# Mutating a nanobody against an IDEAL domain protein

The starting design was a 120-residue nanobody modelled against an IDEAL domain-containing protein from Bacillaceae. All structures and binding effects described here were computed, not measured, and may be mistaken.

Target sequence: MNISGVIRGYMSKNMGVEEFIVHVATLMEKQLKEWDENYEVYVMKLTDYEFIVKNNDTYYGVDISADEIAELQNKNPFALDKKLWIELEHQGLNILRGYGDYLDKVF

Starting nanobody: EVQLVESGGGLVQAGGSLRLSCAASGFTISDYNGYWYRQAPGKEREWVAAIGILGRTYYADSVKGRFTISRDNSKNTVYLQMNSLKPEDTAVYYCNVASNPLLRAGIEYWGQGTQVTVSS

Co-folded model of the target and the binder:
């Protein structure tokens, strides 16, 4: 998946916390579906946000607060993506080679 | 048809314990956040506890340390373990489950409620 760093930089500066994690989730789902079309991403709001990746019967997930999303969003345009990907990998999600430059910009 | 059925309510002495169950049928509860609410006579319904899909738990201040929410996805059930019960805990307890994903349309179900009465 290809992504514009300039557009992402604009979005990270102008989106609210909830809008931004939904945007990141949408892009991460597109990247996951390049590897397996059965991947689905859910963003659930409880007291914190639950970022959930489902592949059939397998679940991966990251709990993240609005304050932490805001902190990462202000750190750099791809900091939230990187945190989510690293946490999912620690849970056993295989990060493969992506089509395009998205993962190069995240990592 | 989708159903949520609460059970385990009843009359208990102050300081006692009860375990409420909320059994789902017609859908898989593992895809839903679980909630318990309660409503005492003449009061507004109040949130008591929540459990996320990932298992993280949250509690109202009035029940922290006394109540424990849990889930058993293999039994399609959410639980509320209530310890050190007080007369102030007397209420109808409602189970609620919700799949409220920000990327997709949400679905929410409610149980009919179960009475908990705590006598001094």
């Amino acid at each position: 998946m290809n992504i514009s760093g300039v557009i992402r930089g604009y979005m990270s500066k102008n989106m609210g916390v909830e809008e931004f994690i939904v945007h990141v989730a949408t892009l991460m789902e597109k990247q996951l579906k390049e590897w397996d079309e059965n991947y689905e991403v859910y963003v659930m709001k409880l007291t914190d946000y639950e970022f959930i990746v489902k592949n059939n019967d397998t679940y991966y997930g990251v709990d993240i607060s609005a304050d932490e999303i805001a902190e990462l969003q202000n750190k750099n345009p791809f900091a939230l993506d990187k945190k989510l990907w690293i946490e999912l990998e620690h849970q056993g999600l295989n990060i493969l080679r992506g089509y395009g430059d998205y993962l190069d910009k995240v990592f | 048809e989708v159903q949520l059925v609460e059970s385990g309510g009843g009359l208990v002495q102050a300081g006692g314990s009860l375990r409420l169950s909320c059994a789902a049928s017609g859908f898989t509860i593992s895809d839903y956040n679980g909630y318990w609410y309660r409503q005492a006579p003449g009061k507004e319904r109040e949130w008591v506890a929540a459990i996320g899909i990932l298992g993280r738990t949250y509690y109202a201040d009035s029940v922290k340390g006394r109540f424990t929410i849990s889930r058993d996805n293999s039994k399609n059930t959410v639980y509320l373990q209530m310890n050190s019960l007080k007369p102030e805990d007397t209420a109808v307890y409602y189970c609620n489950v919700a799949s409220n994903p920000l990327l997709r349309a949400g679905i929410e179900y409610w149980g009919q409620g179960t009475q908990v009465t705590v006598s001094s």

Residues are numbered sequentially along each chain, without an antibody numbering scheme. The nanobody's three binding loops, the CDRs, lay across the target's strands and reached a neighbouring helix. In CDR1, Asp31 paired with the target's Lys54. In CDR2, Ile53 and Leu54 covered the target's Ile52, while Tyr58 rested against the target's loop at Leu46 and Thr47. In CDR3, Leu102 lay against the target's Val22 and Val43, and Arg104 paired with its Glu29.

Every mutation was made in the nanobody, and each variant was compared with the working design, the best found up to that point.

## Leu54Asp/Leu102Ile

Leu54 touched the target's Glu50, Ile52 and Gly61. Leu102 touched its Glu18, Val22, Val43 and Tyr49, and shared a backbone hydrogen bond with Val43. When Leu54Asp/Leu102Ile was applied, predicted binding went down.

The variant had no reliable pose, so its contacts could not be read. An aspartate near the target's Glu50 may have been repelled, although the branched isoleucine could also have fitted poorly. Both mutations were discarded.

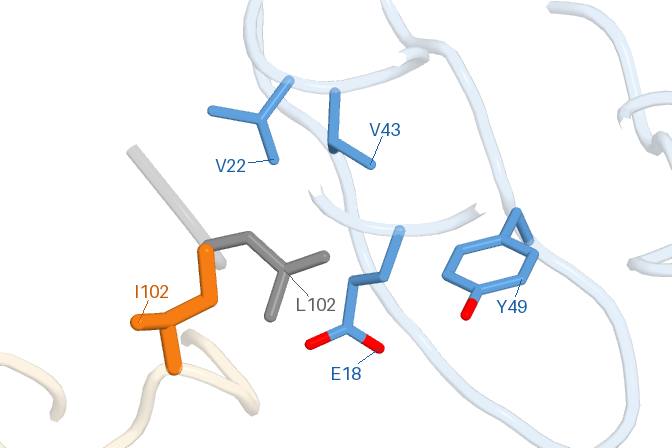
Leu102Ile near the target's Glu18, Val22, Val43 and Tyr49, with the variant superimposed on the earlier pose, the old side chain gray, the new one orange and target residues blue. Each close-up shows one of several predicted models, with close polar atoms joined by dashes; only those that persist from model to model count as bonds in the text.

## Asp31Met/Gly106Pro

Asp31 formed a salt bridge with the target's Lys54 and a hydrogen bond with its Tyr59, while Gly106 made no lasting contact. With both replaced, the predicted outcome was a large improvement in binding.

Met31 spread across the target's Tyr42, Met44, Ile52 and Tyr59, a largely nonpolar patch suited to a flexible, oily side chain. Pro106 made no steady contact but may have stiffened CDR3, so the credit could not be divided. This variant became the working design.

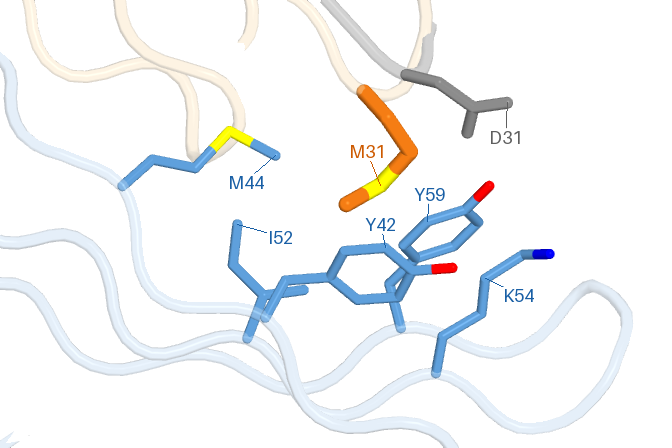
Asp31Met beside the target's Tyr42, Met44, Ile52, Lys54 and Tyr59.

## Met31Asn/Ile51His

Met31 covered that nonpolar patch, whereas Ile51 only grazed the target's Leu46. For the Met31Asn/Ile51His variant, the interface was predicted to bind far worse.

No dependable pose emerged. Asparagine offers neither methionine's nonpolar reach nor aspartate's charge, and histidine may have disturbed the base of CDR2, where position 51 usually points into the nanobody's core. Neither was kept.

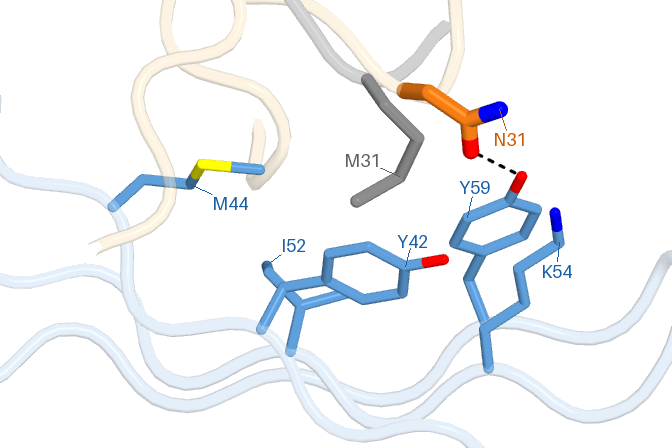
Met31Asn with the target's Tyr42, Met44, Ile52, Lys54 and Tyr59.

## Tyr35Gly/Leu103Asp

Tyr35 leaned on the target's Leu46, and Leu103 lay among its Glu18, Val43, Met44, Lys45 and Tyr49. Once these mutations were applied, predicted binding fell sharply.

Neither new residue held a contact, and Met31 lost the target's Ile52 and Tyr59. Removing two large side chains probably stripped away too much nonpolar surface. The working design was unchanged.

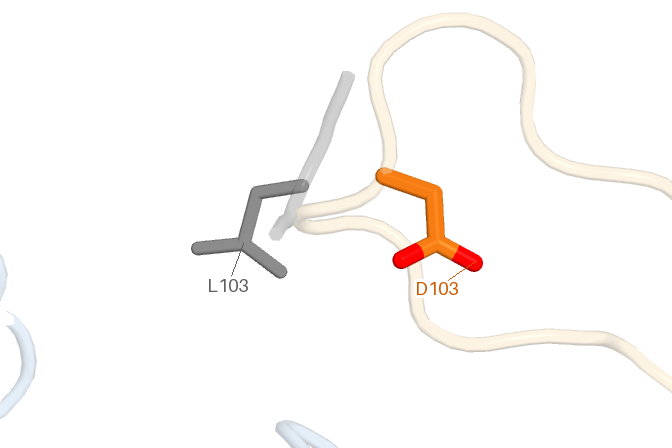
Leu103Asp, with the old binder superimposed on the new pose and no target residue near enough to draw.

## Ser30Thr/Gly52Asp

Ser30 was hydrogen-bonded to the target's Tyr59, and Gly52 brushed its Leu46 and Glu50. The computed outcome of changing both was a steep decline in binding.

Thr30 touched Tyr59 without the hydrogen bond, while Asp52 pressed against the target's Glu50. Repulsion between those two negative charges was the likeliest cause. The pair was rejected.

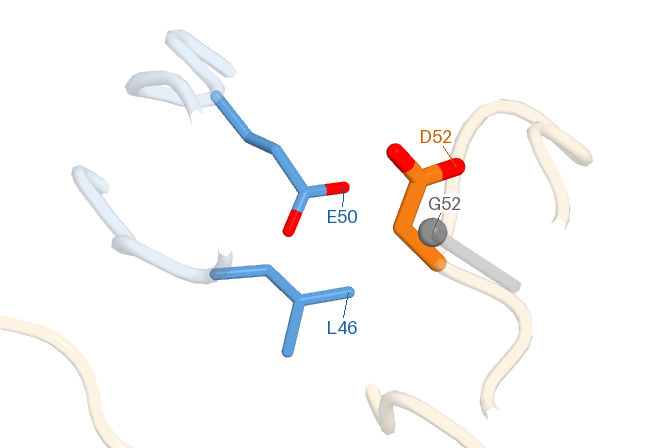
Gly52Asp next to the target's Leu46 and Glu50.

## Ser30Asp/Asn100Arg

Ser30 again started with its bond to the target's Tyr59, and Asn100 lay at the fringe of the target's Val43 and Met44. This variant was predicted to bind better.

Asp30 preserved the hydrogen bond, and Arg100 made only glancing contacts. Leu102 gained contact with the target's Glu18 and Tyr49, but other contacts lapsed, leaving no clear explanation. Both mutations entered the working design.

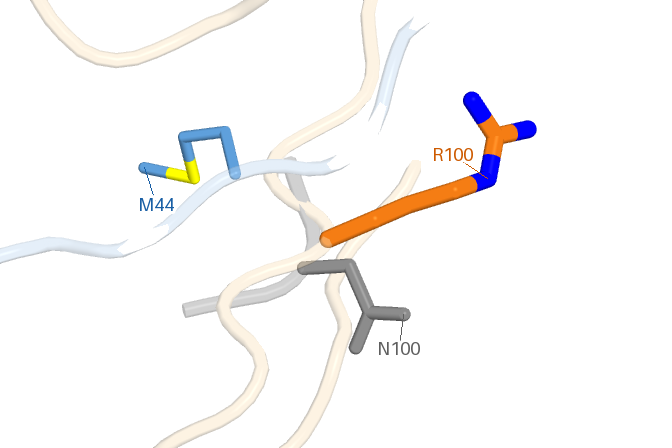
Asn100Arg near the target's Met44.

## Ile51Leu/Leu102Asp

Ile51 scarcely reached the target's Leu46, while Leu102 was nestled among its Glu18, Val22, Val43 and Tyr49. When the two mutations were introduced, predicted binding dropped steeply.

Leu51 remained peripheral. Asp102 only skimmed Val22 and Val43 and lost the backbone bond to Val43, probably because a charged group is costly to bury among nonpolar side chains. The variant was set aside.

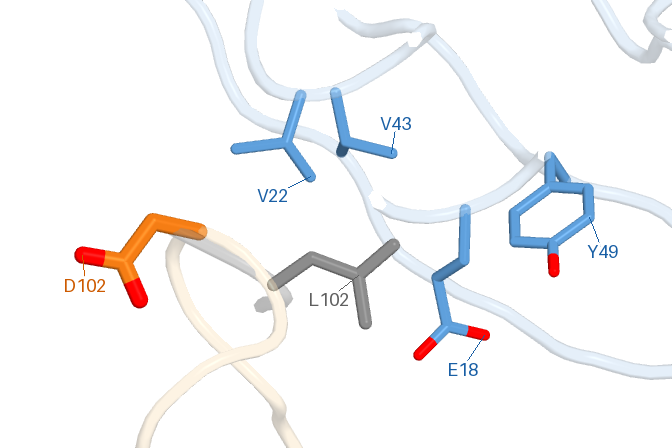
Leu102Asp with the target's Glu18, Val22, Val43 and Tyr49.

## Met31Asp/Glu108Asp

Met31 now touched the target's Tyr42, Ile52 and Tyr59, and Glu108 had no regular partner. The predicted result of this change was a large decline in binding.

Asp31 regained its bonds to the target's Lys54 and Tyr59, but Asp30 lost its bond to Tyr59 and Leu54 its backbone bond to the target's Glu50. In this setting the salt bridge may not have repaid the lost packing, though Asp108, still without a partner, could have acted indirectly. Met31 and Glu108 stayed.

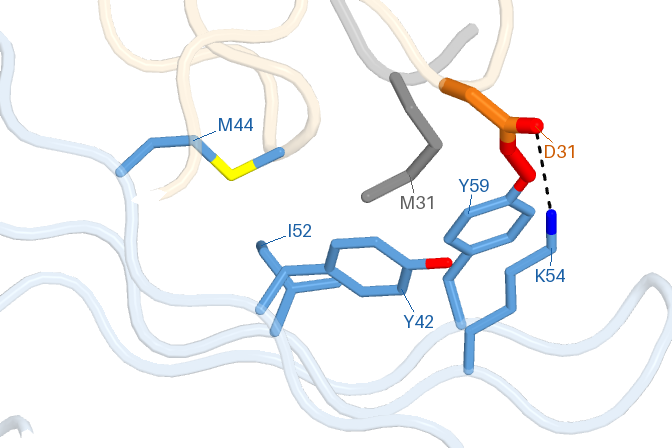
Met31Asp beside the target's Tyr42, Met44, Ile52, Lys54 and Tyr59.

## Asn33Ala/Leu102Val

Asn33 touched the target's Leu46 and hydrogen-bonded to its Glu50. Leu102 still occupied its site by the target's Val22 and Val43. For this variant, the modelled interface bound better.

Ala33 made little contact, but CDR3 shifted. Val102 settled between the target's helix, at Ala25 and Glu29, and its strand, at Val41, Tyr42 and Val43. Its backbone now bonded to Val41, while that of Arg100 bonded to Val43. Valine is compact and favors extended backbones, which may have encouraged this pairing, although Ala33 could also have helped. Both were carried forward.

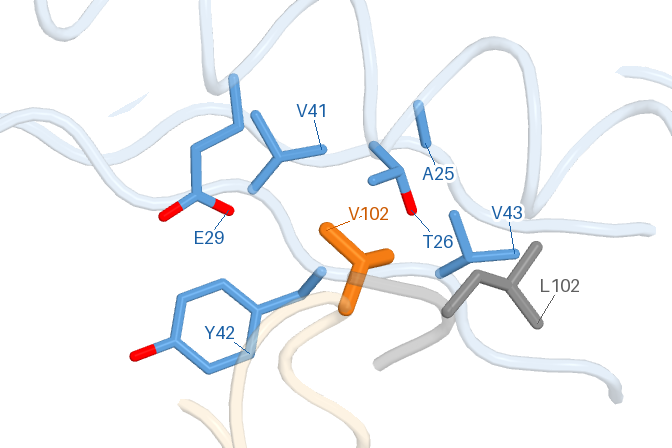
Leu102Val among the target's Ala25, Thr26, Glu29, Val41, Tyr42 and Val43, with the old binder superimposed on the new pose.

## Arg56Thr/Val102Lys

Arg56 paired with the target's Asp48 and touched its Asp63, while Val102 sat between helix and strand. With Arg56Thr/Val102Lys applied, predicted binding went far down.

Thr56 hydrogen-bonded to Asp63 but could not form a salt bridge. Lys102 hardly reached the target's Glu29 and Val41, and the backbone bond was gone. Like aspartate before it, lysine seemed ill suited to a position that relied on nonpolar packing. Both mutations were dropped.

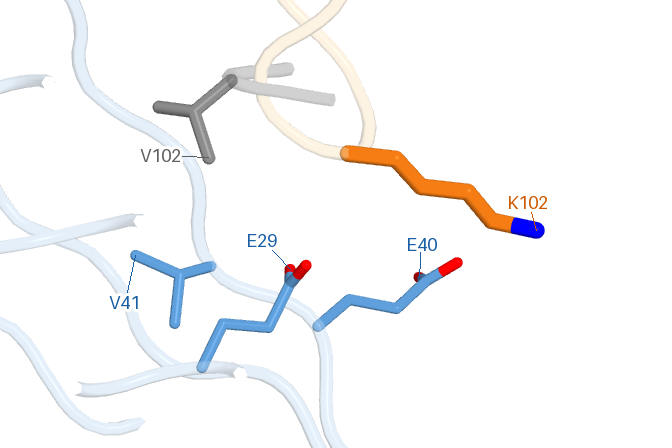
Val102Lys near the target's Glu29, Glu40 and Val41, with the old binder superimposed on the new pose.

## Gly52Arg/Arg104Ser

Gly52 lay lightly against the target's Leu46 and Glu50. Arg104 by now formed a salt bridge with the target's Glu40 and a hydrogen bond with its Tyr42. The expected outcome of the two mutations was a decline in binding.

Arg52 reached the target's Asp48 and Glu50 and paired with its Asp63, but Ser104 lost its partners. Ile53 and Leu54 also gave up some packing, suggesting that the arginine crowded CDR2. The new salt bridge apparently did not offset these losses, and the working design stood.

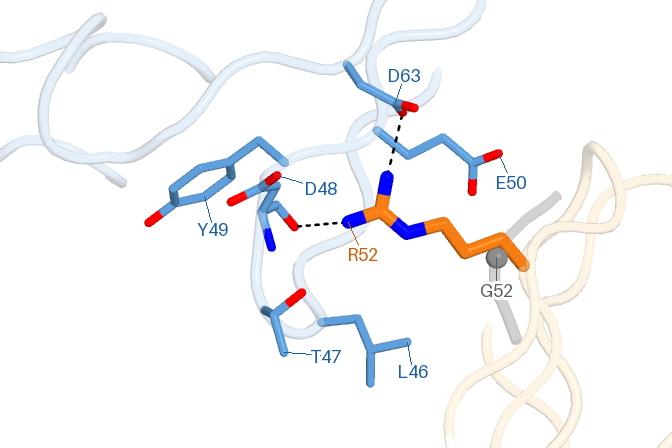
Gly52Arg with the target's Leu46, Thr47, Asp48, Tyr49, Glu50 and Asp63.

## Met31Asp/Tyr58Arg

Met31 rested on the target's Tyr42, Ile52 and Lys54, and Tyr58 on its Leu46 and Thr47. This variant's interface was predicted to bind better.

Arg58 kept the loop contacts and added a salt bridge to the target's Asp63. Nearby, the nanobody's Trp47 and Ala50 met the same loop. Asp31 paired with Lys54 and hydrogen-bonded to the target's Tyr42 and Tyr59. Met31Asp had earlier been part of a losing variant, so either its value depended on context or the accompanying mutations decided the results. Both changes were adopted.

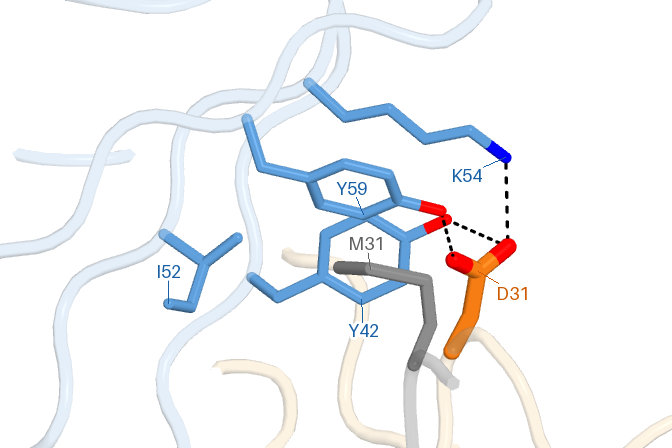
Met31Asp beside the target's Tyr42, Ile52, Lys54 and Tyr59.

## Arg58Glu/Arg104Glu

Arg58 was paired with the target's Asp63, and Arg104 with its Glu40. When both charges were reversed, predicted binding went down.

Glu58 stayed on the target's loop and hydrogen-bonded to Thr47, but Glu104 held no contact. Both salt bridges disappeared, which probably accounted for the decline. The arginines were retained.

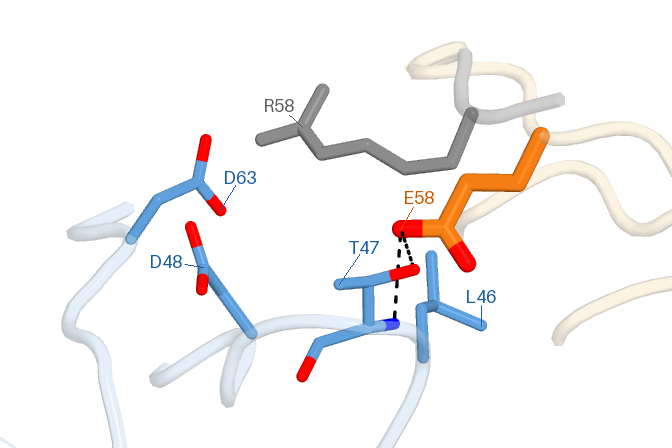
Arg58Glu with the target's Leu46, Thr47, Asp48 and Asp63.

## Arg58Tyr/Arg100Ile

Arg58 spanned the target's Leu46, Thr47 and Asp63. Arg100 touched the target's Met44 and shared a backbone bond with its Val43. Replacing both led to a large predicted decline in binding.

Ile100 reproduced the old contacts. Tyr58 kept the loop but not the salt bridge, and the nanobody's Trp47 lost the target's Thr47. Removing two positive charges near an acidic target may have mattered, though the contacts hardly explained so large an effect. The variant was not kept.

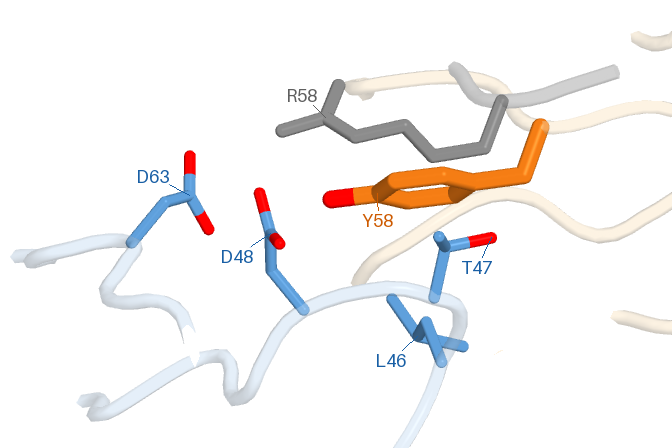
Arg58Tyr beside the target's Leu46, Thr47, Asp48 and Asp63.

## Ser99Thr/Val102Leu

Ser99 just reached the target's Tyr42 and Met44, while Val102 fitted against its Ala25, Thr26, Glu29, Val41 and Val43. The Ser99Thr/Val102Leu variant was predicted to bind far worse.

Its pose was too uncertain to interpret. Leucine had served in the earlier arrangement of CDR3 but may have been too long for the shifted one, and an effect of Thr99 could not be excluded. Neither mutation was taken up.

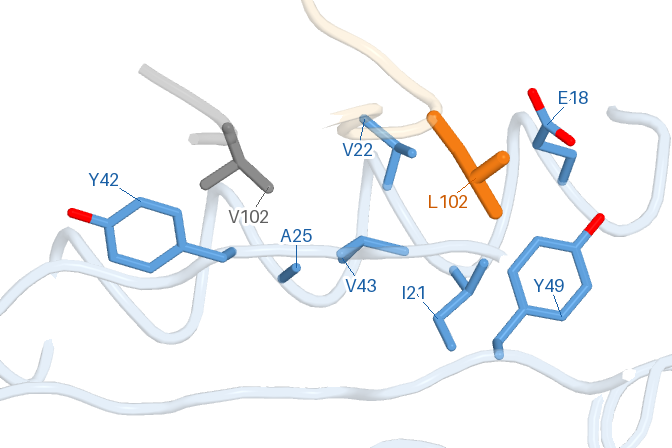
Val102Leu near the target's Glu18, Ile21, Val22, Ala25, Tyr42, Val43 and Tyr49, with the variant superimposed on the earlier pose.

## Asp31Ser/Val102Leu

Asp31 bonded to the target's Tyr42, Lys54 and Tyr59, and Val102 remained between helix and strand. When these mutations were applied, predicted binding fell a long way.

Ser31 merely touched Tyr42. Leu102 kept the backbone bond to the target's Val41 but no longer met its Thr26 or Glu29. The lost bonds at position 31 and a looser fit at 102 probably both contributed, and the pair was discarded.

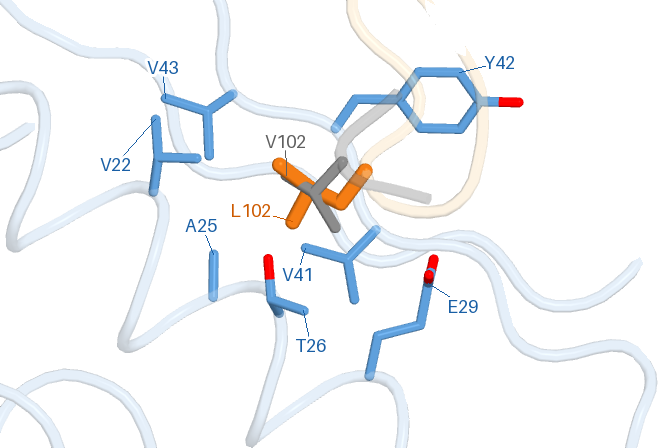
Val102Leu among the target's Val22, Ala25, Thr26, Glu29, Val41, Tyr42 and Val43.

## What the predictions favored at this target

The best design overall was the Met31Asp/Tyr58Arg variant. With Asp31 restored, it differed from the start by Ser30Asp/Asn33Ala/Tyr58Arg/Asn100Arg/Leu102Val/Gly106Pro. It had a confidently modelled interface and was predicted to bind far better than the starting nanobody.

Final nanobody: EVQLVESGGGLVQAGGSLRLSCAASGFTIDDYAGYWYRQAPGKEREWVAAIGILGRTRYADSVKGRFTISRDNSKNTVYLQMNSLKPEDTAVYYCNVASRPVLRAPIEYWGQGTQVTVSS

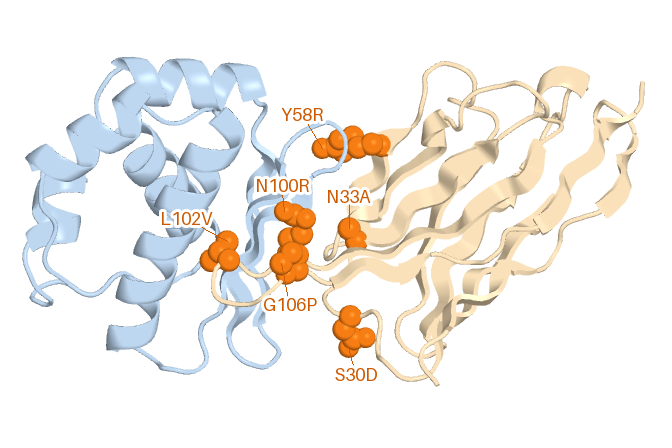
The final complex, with the target pale blue, the binder pale orange and side chains that differ from the start as orange spheres.

The predictions favored a CDR3 whose backbone, at positions 100 and 102, paired with the target's Val43 and Val41. They preferred a compact nonpolar residue, valine, at 102, with Leu103 against the helix. Elsewhere, the nanobody's Ile53 and Leu54 covered the target's Ile52 and Tyr59, while Tyr35, Trp47 and Ala50 supported the target's Leu46 and Thr47.

Around this packing, the models favored arginines at 56 and 58 for the target's Asp63, and at 104 for its Glu40. Position 31 accepted either methionine for the nonpolar patch or aspartate for the target's Lys54 and nearby tyrosines, depending on context.

Variants were predicted to suffer when they placed a charge at 102, an acid at 52, 54 or 103, or a small neutral polar residue at 31, or when they removed the paired arginines. Because mutations always came in pairs, each of these preferences remained an inference.